# Side-chain swaps in an antibody Fv against a TetR/AcrR family protein

Target sequence: MRYCGRLLQLLLWSSSLRTLRMGIAEAERVPEIASGYHEAVFEAPTARISAYVSQTWGMTPEEARDTAQAIVGRTVHPELVQALLGTRKPIAEHPDKTALATDVDLNRIAASVRQLLPGKPTHS

Starting Fv: VH: EVKLEESGGGLVQPGGSMKLSCVASGFAFLFFPTNWVRQSPEKGLDWVAEINGELADGVTHYAESVKGRFTISRDDSKNSVYLQMNNLRPEDTGIYYCTPEINYLAYWGQGTLVTVSA VL: DVVMTQTPLSLPVSLGDQASISCRSSQSLLDDDGNNYLHWFLQKPGQSPKLLIYKASNRLSGVPERFSGSGSGTDFTLKISRVEAEDLGVYFCSQSLYKPLTFGGGTKLEIK

Folding the sequences together gives this model.
Amino acid sequence: MRYCGRLLQLLLWSSSLRTLRMGIAEAERVPEIASGYHEAVFEAPTARISAYVSQTWGMTPEEARDTAQAIVGRTVHPELVQALLGTRKPIAEHPDKTALATDVDLNRIAASVRQLLPGKPTHS
Amino acid sequence: EVKLEESGGGLVQPGGSMKLSCVASGFAFLFFPTNWVRQSPEKGLDWVAEINGELADGVTHYAESVKGRFTISRDDSKNSVYLQMNNLRPEDTGIYYCTPEINYLAYWGQGTLVTVSA
Amino acid sequence: DVVMTQTPLSLPVSLGDQASISCRSSQSLLDDDGNNYLHWFLQKPGQSPKLLIYKASNRLSGVPERFSGSGSGTDFTLKISRVEAEDLGVYFCSQSLYKPLTFGGGTKLEIK
């Protein structure tokens, strides 16, 4: 859960948002930046979460990947879209881990993640 | 637009130390592995070091020729990557490039020249 | 380490000529995903290397169609169909399948 919160916190940083907006705007002209950003920001965290949930709850690789995708989606929505469209104020300076609970709603993220995961590790 | 600027190079005596910097704009180092690659007439292009992004725990890797002498680091608040070079040798002479791993090193800065000479 | 061997070391041409540059690797660069992790760069005088072709045959956005890459496994070729003055410089191949990343020794494309 702290990993998911850190992901959102970093995405809400003004520099991250500017870079992502540039990638979206230039996707047809310079698709290599957009695809590189998508891999680093979304696919890599999904893969890391997928490996963790597979090991912790004994999910099949397919179940773990689907669960990880859902976790990432619920982590970033709606805050990322709001920030990209300018209806949410970005974090102005590089976010410190000690400000995590101030910068993001960890309770919302935790609640969303709990809905997607079984109760105890290694139970059916 | 992505911009990368290396700095900190110069002339140094063997055994000396030097710190290189790489600053980016229009791009956040935070999420990407970043490399230092050097170029010399004798060895051509030669990979030096890598630092991974923060979501990959900032893991570092080094070429065998520089292990124990060089340290790669970063300061995400300044959107910067650094290379601390100690106990420099003449064979470390070259142009040092900062290359984030976006689509197979698609972006290279202008480079900074390091000359190690008595 | 994977050794990358480029030929020729120097390639003199007239403007408008076709140019062909070879790169050979000491190990296959073809991965299980069906991609060859071989890339081509151009370094113009006084400039840093710039990517032209990635994964053997894919042109980076903005690279002219006169550049084409081909090959698989250990043998790769970069072709320039009609050399222009802006194409002059040193061409490098590189591989990214194995660590450490390694580079070819370069091929200088020059007039004469």

The target was a Streptomyces protein containing a TetR/AcrR family transcriptional regulator C-terminal domain. Its mostly helical site had a hydrophobic patch, including Leu7, Leu10, Leu11, Trp13, Tyr37 and Val41, which met heavy CDR-H1 and CDR-H2. Target Arg6 and Arg48 paired with CDR-H2 acids, while target Glu32 and Ile33 faced CDR-H3, with CDR-L2 alongside.

All structures and binding outcomes here were predicted computationally, and none was measured. Antibody residues are labelled heavy or light and numbered sequentially along each chain; unlabelled residues belong to the target.

## 1. Heavy F32L + light R59Y

Predicted binding was essentially unchanged, so the starting design stayed. Heavy Phe32 had lain across Gly36, Tyr37 and Ala40, whereas leucine reached only Ala40. Light Arg59 had merely grazed Glu32, and tyrosine found no lasting partner. Heavy Tyr107 also left Ile33, so some packing appeared dispensable.

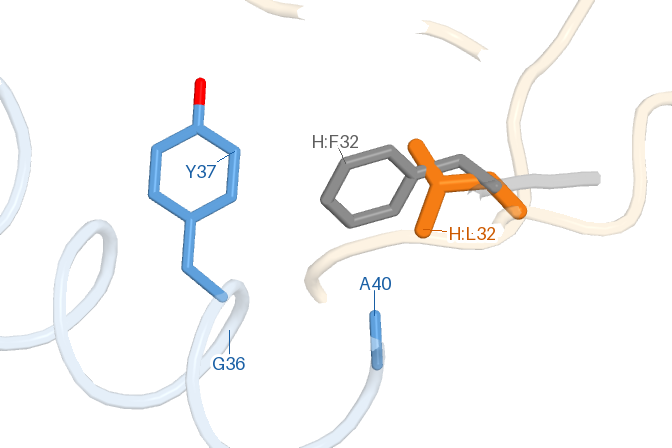
Heavy F32L beside Gly36, Tyr37 and Ala40, with the old side chain gray, the new one orange and target residues blue. These views use one predicted model apiece and draw its polar contacts as dashes; only those that persist from model to model count as bonds in the text.

## 2. Heavy F31L + heavy E54D

This mutant was a far poorer predicted binder and could not be placed reliably. Heavy Phe31 had nestled against Leu10, Leu11, Ser16 and Val41, and heavy Glu54 had formed a salt bridge with Arg6. Both swaps shortened a side chain, so lost reach at either position could have been responsible.

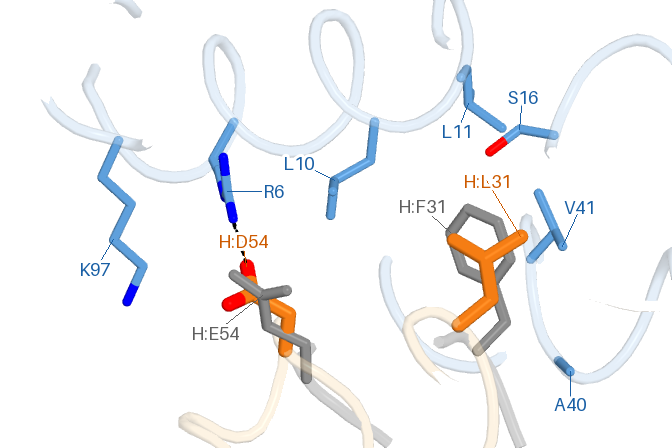
Heavy F31L + heavy E54D among Arg6, Leu10, Leu11, Ser16 and Val41.

## 3. Heavy A28P + heavy L55D

The modelled interaction got much weaker, leaving no dependable binding geometry. Heavy Leu55 had rested on Tyr3, Leu7 and Leu10, an unfavorable setting for a carboxylate. Heavy Ala28 had only brushed Ser15 and Thr19, but proline might have distorted its loop. The two effects could not be separated.

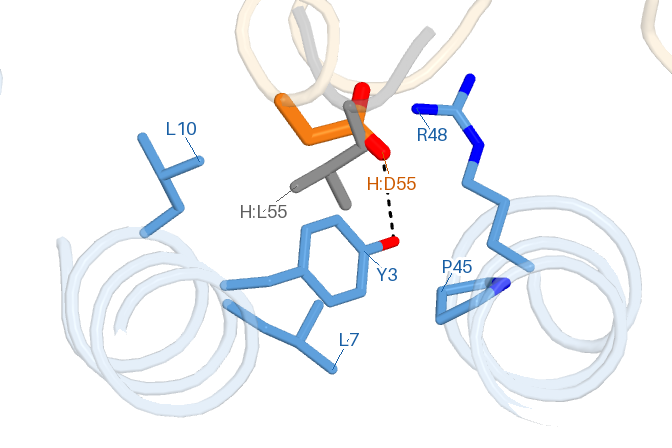
Heavy L55D near Tyr3, Leu7, Leu10 and Arg48.

## 4. Heavy L30Y

Tyrosine reduced predicted binding. Heavy Leu30 had sat against Leu10 and Trp13, where a larger ring may have been hard to accommodate, although the mutant's placement was too uncertain to show this.

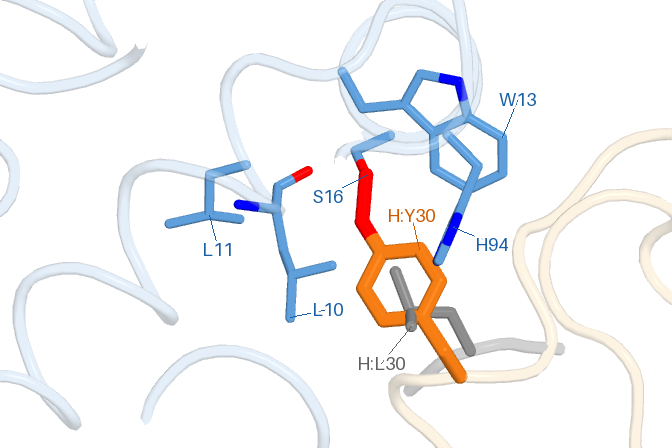
Heavy L30Y with Leu10, Trp13 and His94 nearby.

## 5. Heavy N103A + light L60F

Predicted binding improved, making this the best design so far. Heavy Ala103 gave up the asparagine's hydrogen bond to the Glu32 backbone but still touched that residue. Light Phe60 covered Val30 as well as Glu32. Nearby, heavy Ile102 gained contact with Ile33, light Ser61 met Val30, and light Tyr54 hydrogen-bonded to Glu32. This edge seemed to fit more closely, though neither swap could be credited alone.

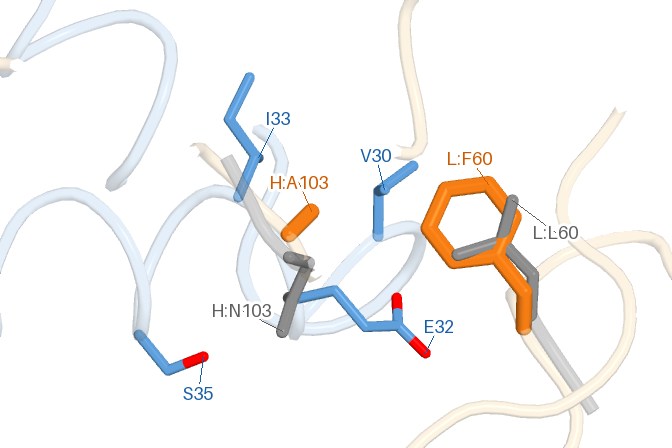
Heavy N103A + light L60F around Val30, Glu32 and Ile33.

## 6. Heavy L30F

Phenylalanine sharply reduced predicted binding. The ring kept leucine's contacts with Leu10 and Trp13, but heavy Ile102 left Ile33 and light Ser61 lost its hydrogen bonds to Glu32. Making room for it may have shifted the Fv, loosening another part of the interface.

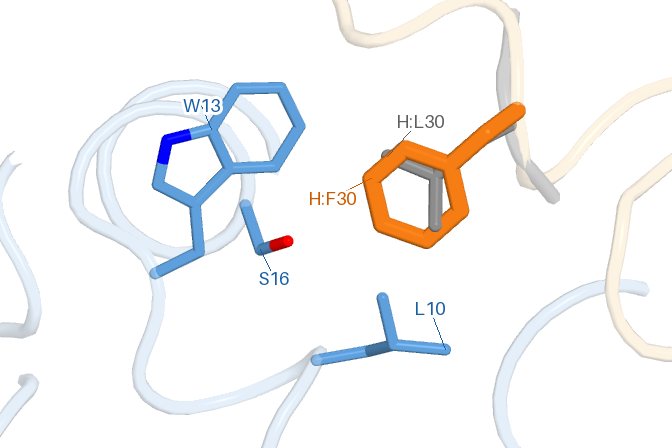
Heavy L30F beside Leu10, Trp13 and Ser16.

## 7. Heavy F31I + light F60L

The result was a much poorer predicted binder, with no trustworthy pose. One swap put a branched side chain in place of the ring on Leu10, Leu11 and Val41; the other removed the recently added ring on Val30 and Glu32. Either loss of aromatic packing could have mattered.

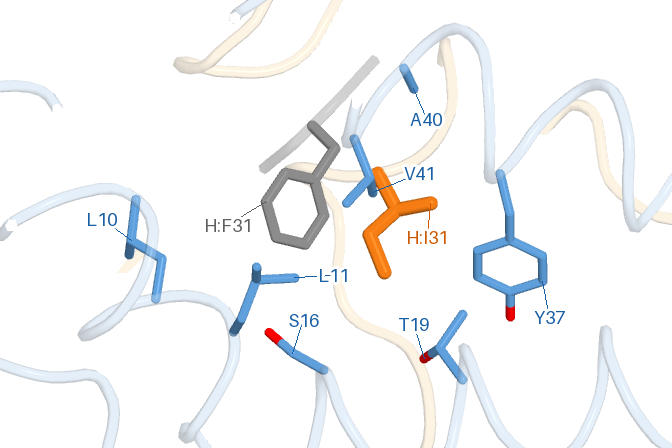
Heavy F31I among Leu10, Leu11, Tyr37 and Val41.

## 8. Heavy L30R

With arginine, the modelled interaction became far weaker, and no clear arrangement emerged. A long, charged side chain probably suited leucine's place beside Leu10 and Trp13 poorly.

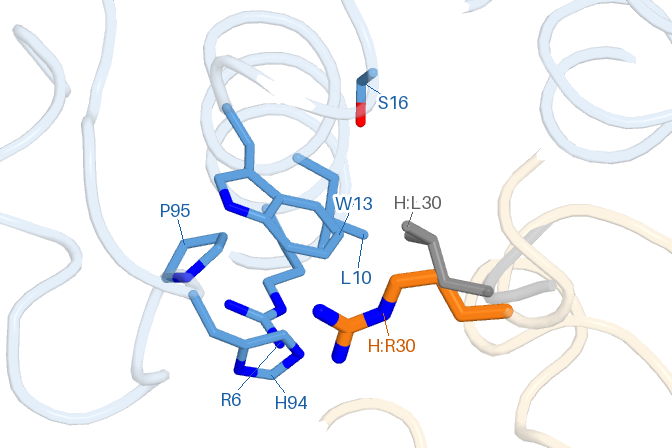
Heavy L30R near Arg6, Leu10, Trp13 and His94.

## 9. Heavy A28L

This swap gave a better predicted binder and was carried forward. Alanine had only skimmed Ser15, Thr19 and Tyr37. Leucine packed against Trp13, Ser15, Ser16 and Thr19, and its backbone hydrogen-bonded to Tyr37. The larger aliphatic group apparently filled space that a methyl had left empty.

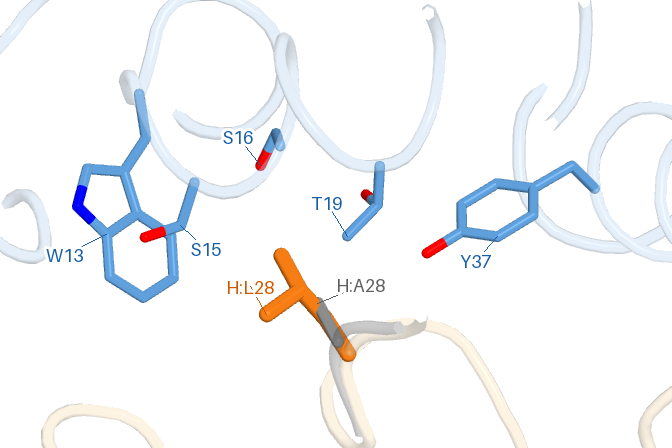
Heavy A28L with Trp13, Ser15, Ser16, Thr19 and Tyr37.

## 10. Heavy E101D + light D33K

The modelled interaction got stronger, and both swaps joined the best design so far. Neither position touched the target consistently, before or after. Heavy Glu54 traded contact with Leu10 for Lys97, but the contacts did not really explain the gain. An indirect effect on loop shape or charge was possible.

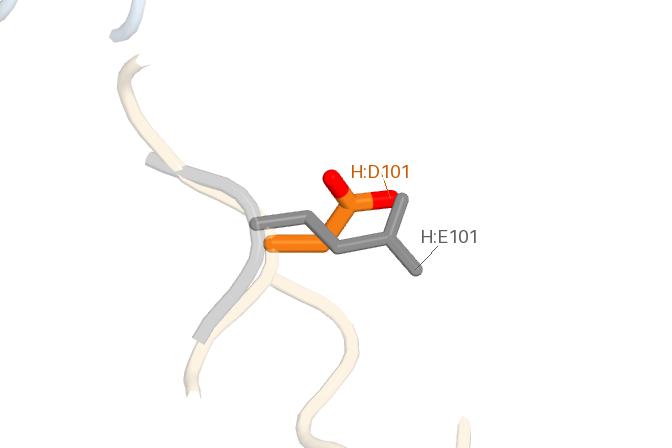
Heavy E101D, with no target residue close enough to draw.

## 11. Heavy L28I

Isoleucine left predicted binding about the same, and leucine was retained. By now heavy Leu28 lay against Ser16, Thr19, Leu20 and Tyr37. Isoleucine contacted Ser15, Ser16 and Thr19 and lacked the backbone hydrogen bond to Tyr37, while heavy Leu55 gained one to Tyr3. Either isomer seemed to fill the space adequately.

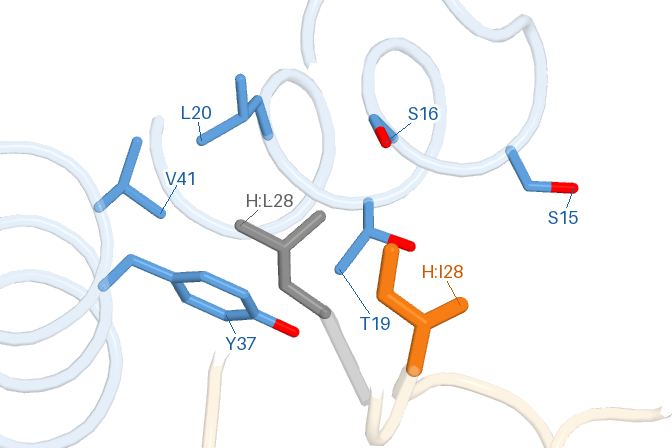
Heavy L28I beside Ser15, Ser16, Thr19, Leu20 and Tyr37.

## 12. Heavy D57Y + heavy Y107H

Predicted binding was reduced. Tyrosine at heavy 57 exchanged the aspartate's salt bridge with Arg48 for packing against Tyr3, while heavy His107 preserved the contact with Ile33. The lost charge pair was the likelier cause, although it was not tested alone.

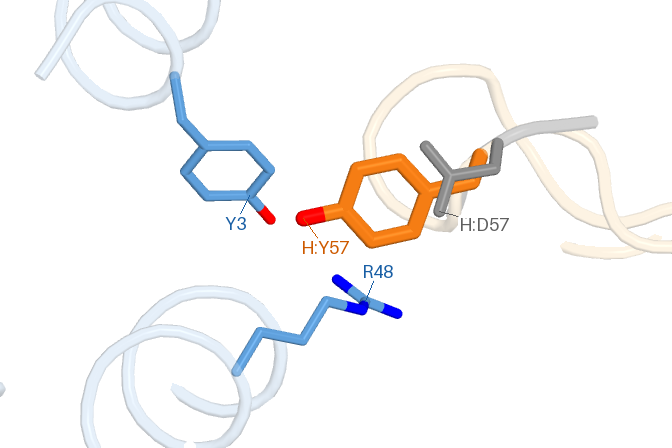
Heavy D57Y with Tyr3 and Arg48.

## 13. Light F60A + light S61I

This pair made a poorer predicted binder. Light Ala60 no longer reached Glu32. Light Ser61 had hydrogen-bonded to Glu32 and the Arg29 backbone, whereas isoleucine, lacking a hydroxyl, simply leaned on Arg29. Light Tyr54 also let go of Glu32, suggesting that these contacts supported one another.

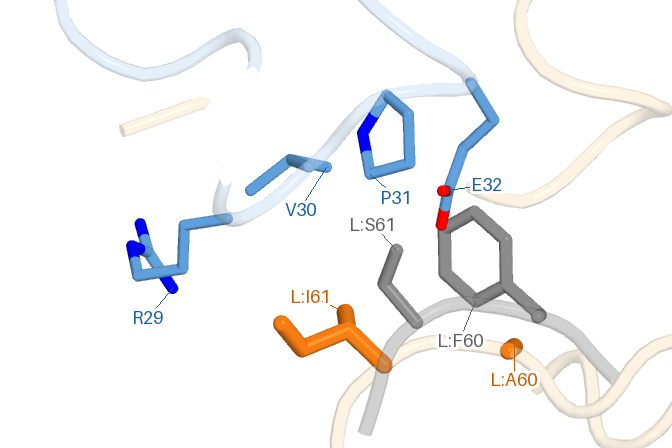
Light F60A + light S61I along Arg29, Val30, Pro31 and Glu32.

## 14. Heavy L30N

Asparagine made little difference to predicted binding and was not kept. It only brushed Leu10, Trp13 and Ser16, while heavy Glu54 gained a hydrogen bond to His94, perhaps in compensation. Set beside the aromatic and arginine mutants, this suggested that modest size mattered more than hydrophobicity at heavy 30.

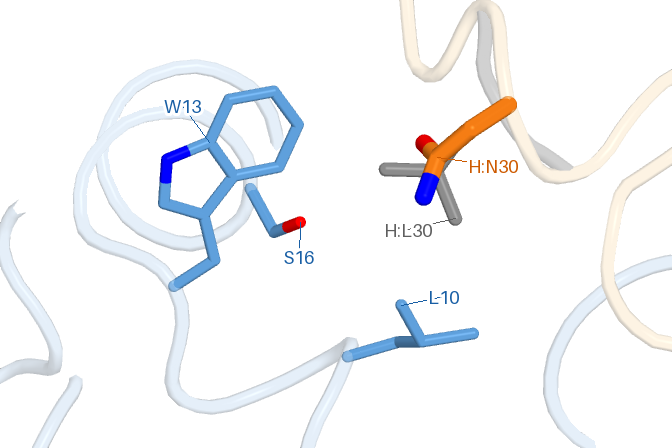
Heavy L30N near Leu10, Trp13 and Ser16.

## 15. Heavy L30I

The modelled interaction held roughly steady, so leucine stayed. Isoleucine kept the packing against Leu10 and Trp13, consistent with a size limit. The backbone hydrogen bond from heavy Leu28 to Tyr37 disappeared without evident cost.

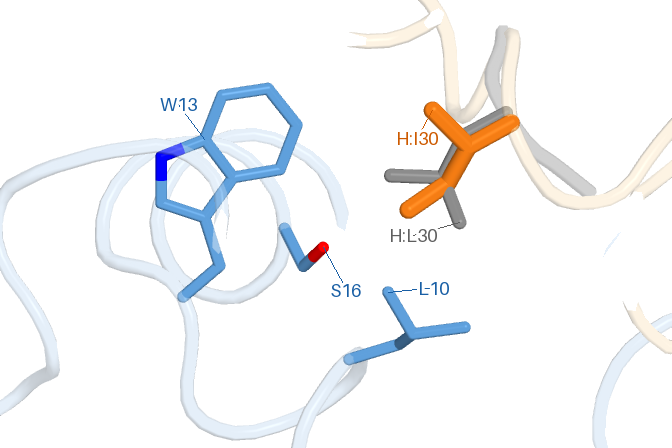
Heavy L30I beside Leu10, Trp13 and Ser16.

## 16. Heavy F31L + heavy E54W

Predicted binding was greatly reduced. Heavy Phe31 had been seated among Leu7, Leu11, Ala40 and Val41; leucine instead touched Leu10 and Tyr37. Heavy Trp54 packed against Arg6, Leu10, Pro95 and Asp96 and hydrogen-bonded to Asp96, but forfeited glutamate's salt bridges to Arg6 and Lys97. Heavy Asp76 also came close to the like-charged Asp96. The new packing apparently could not offset the missing phenyl ring and poorer charge pairing.

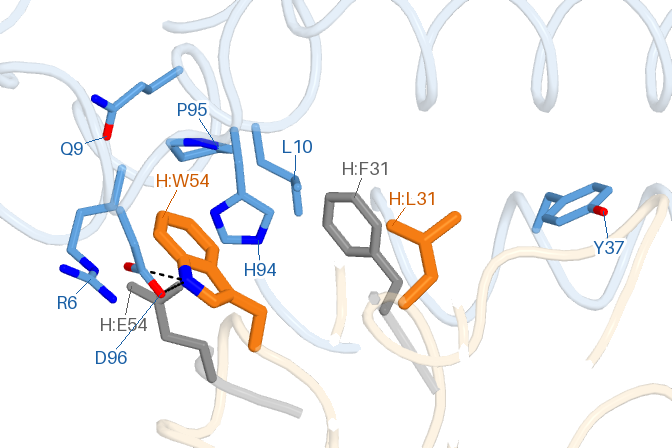
Heavy F31L + heavy E54W among Arg6, Leu10, Tyr37, Pro95 and Asp96.

## The final design

The best design overall was mutant 10, a far better predicted binder than the start, with a confidently modelled interface. It carried heavy A28L + E101D + N103A and light D33K + L60F.

Final Fv: VH: EVKLEESGGGLVQPGGSMKLSCVASGFLFLFFPTNWVRQSPEKGLDWVAEINGELADGVTHYAESVKGRFTISRDDSKNSVYLQMNNLRPEDTGIYYCTPDIAYLAYWGQGTLVTVSA VL: DVVMTQTPLSLPVSLGDQASISCRSSQSLLDDKGNNYLHWFLQKPGQSPKLLIYKASNRFSGVPERFSGSGSGTDFTLKISRVEAEDLGVYFCSQSLYKPLTFGGGTKLEIK

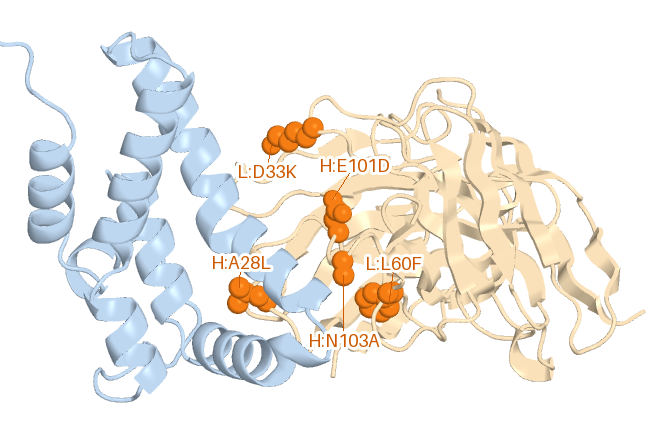
The final complex, with the target pale blue, the Fv pale orange and side chains that differ from the start as orange spheres.

## What the predictions favored

On the hydrophobic patch, the predictions favored leucine or isoleucine at heavy 28 and a modestly sized residue at heavy 30, where leucine, isoleucine and asparagine all served. They also supported keeping heavy Phe31 and heavy Leu55, flanked by heavy Glu54 facing Arg6 and Lys97 and heavy Asp57 facing Arg48, though these positions were only changed in paired swaps.

Around Glu32, the favored combination was a small heavy Ala103, an aromatic light Phe60, and hydrogen bonding from light Ser61 and light Tyr54. Heavy Asp101 with light Lys33 helped without steady target contact.

The predictions argued against aromatic rings or arginine at heavy 30. Less directly, they also argued against shrinking heavy Phe31, putting an acid at heavy 55, replacing the CDR-H2 acids, or stripping CDR-L2 of the ring and hydroxyl that held Glu32.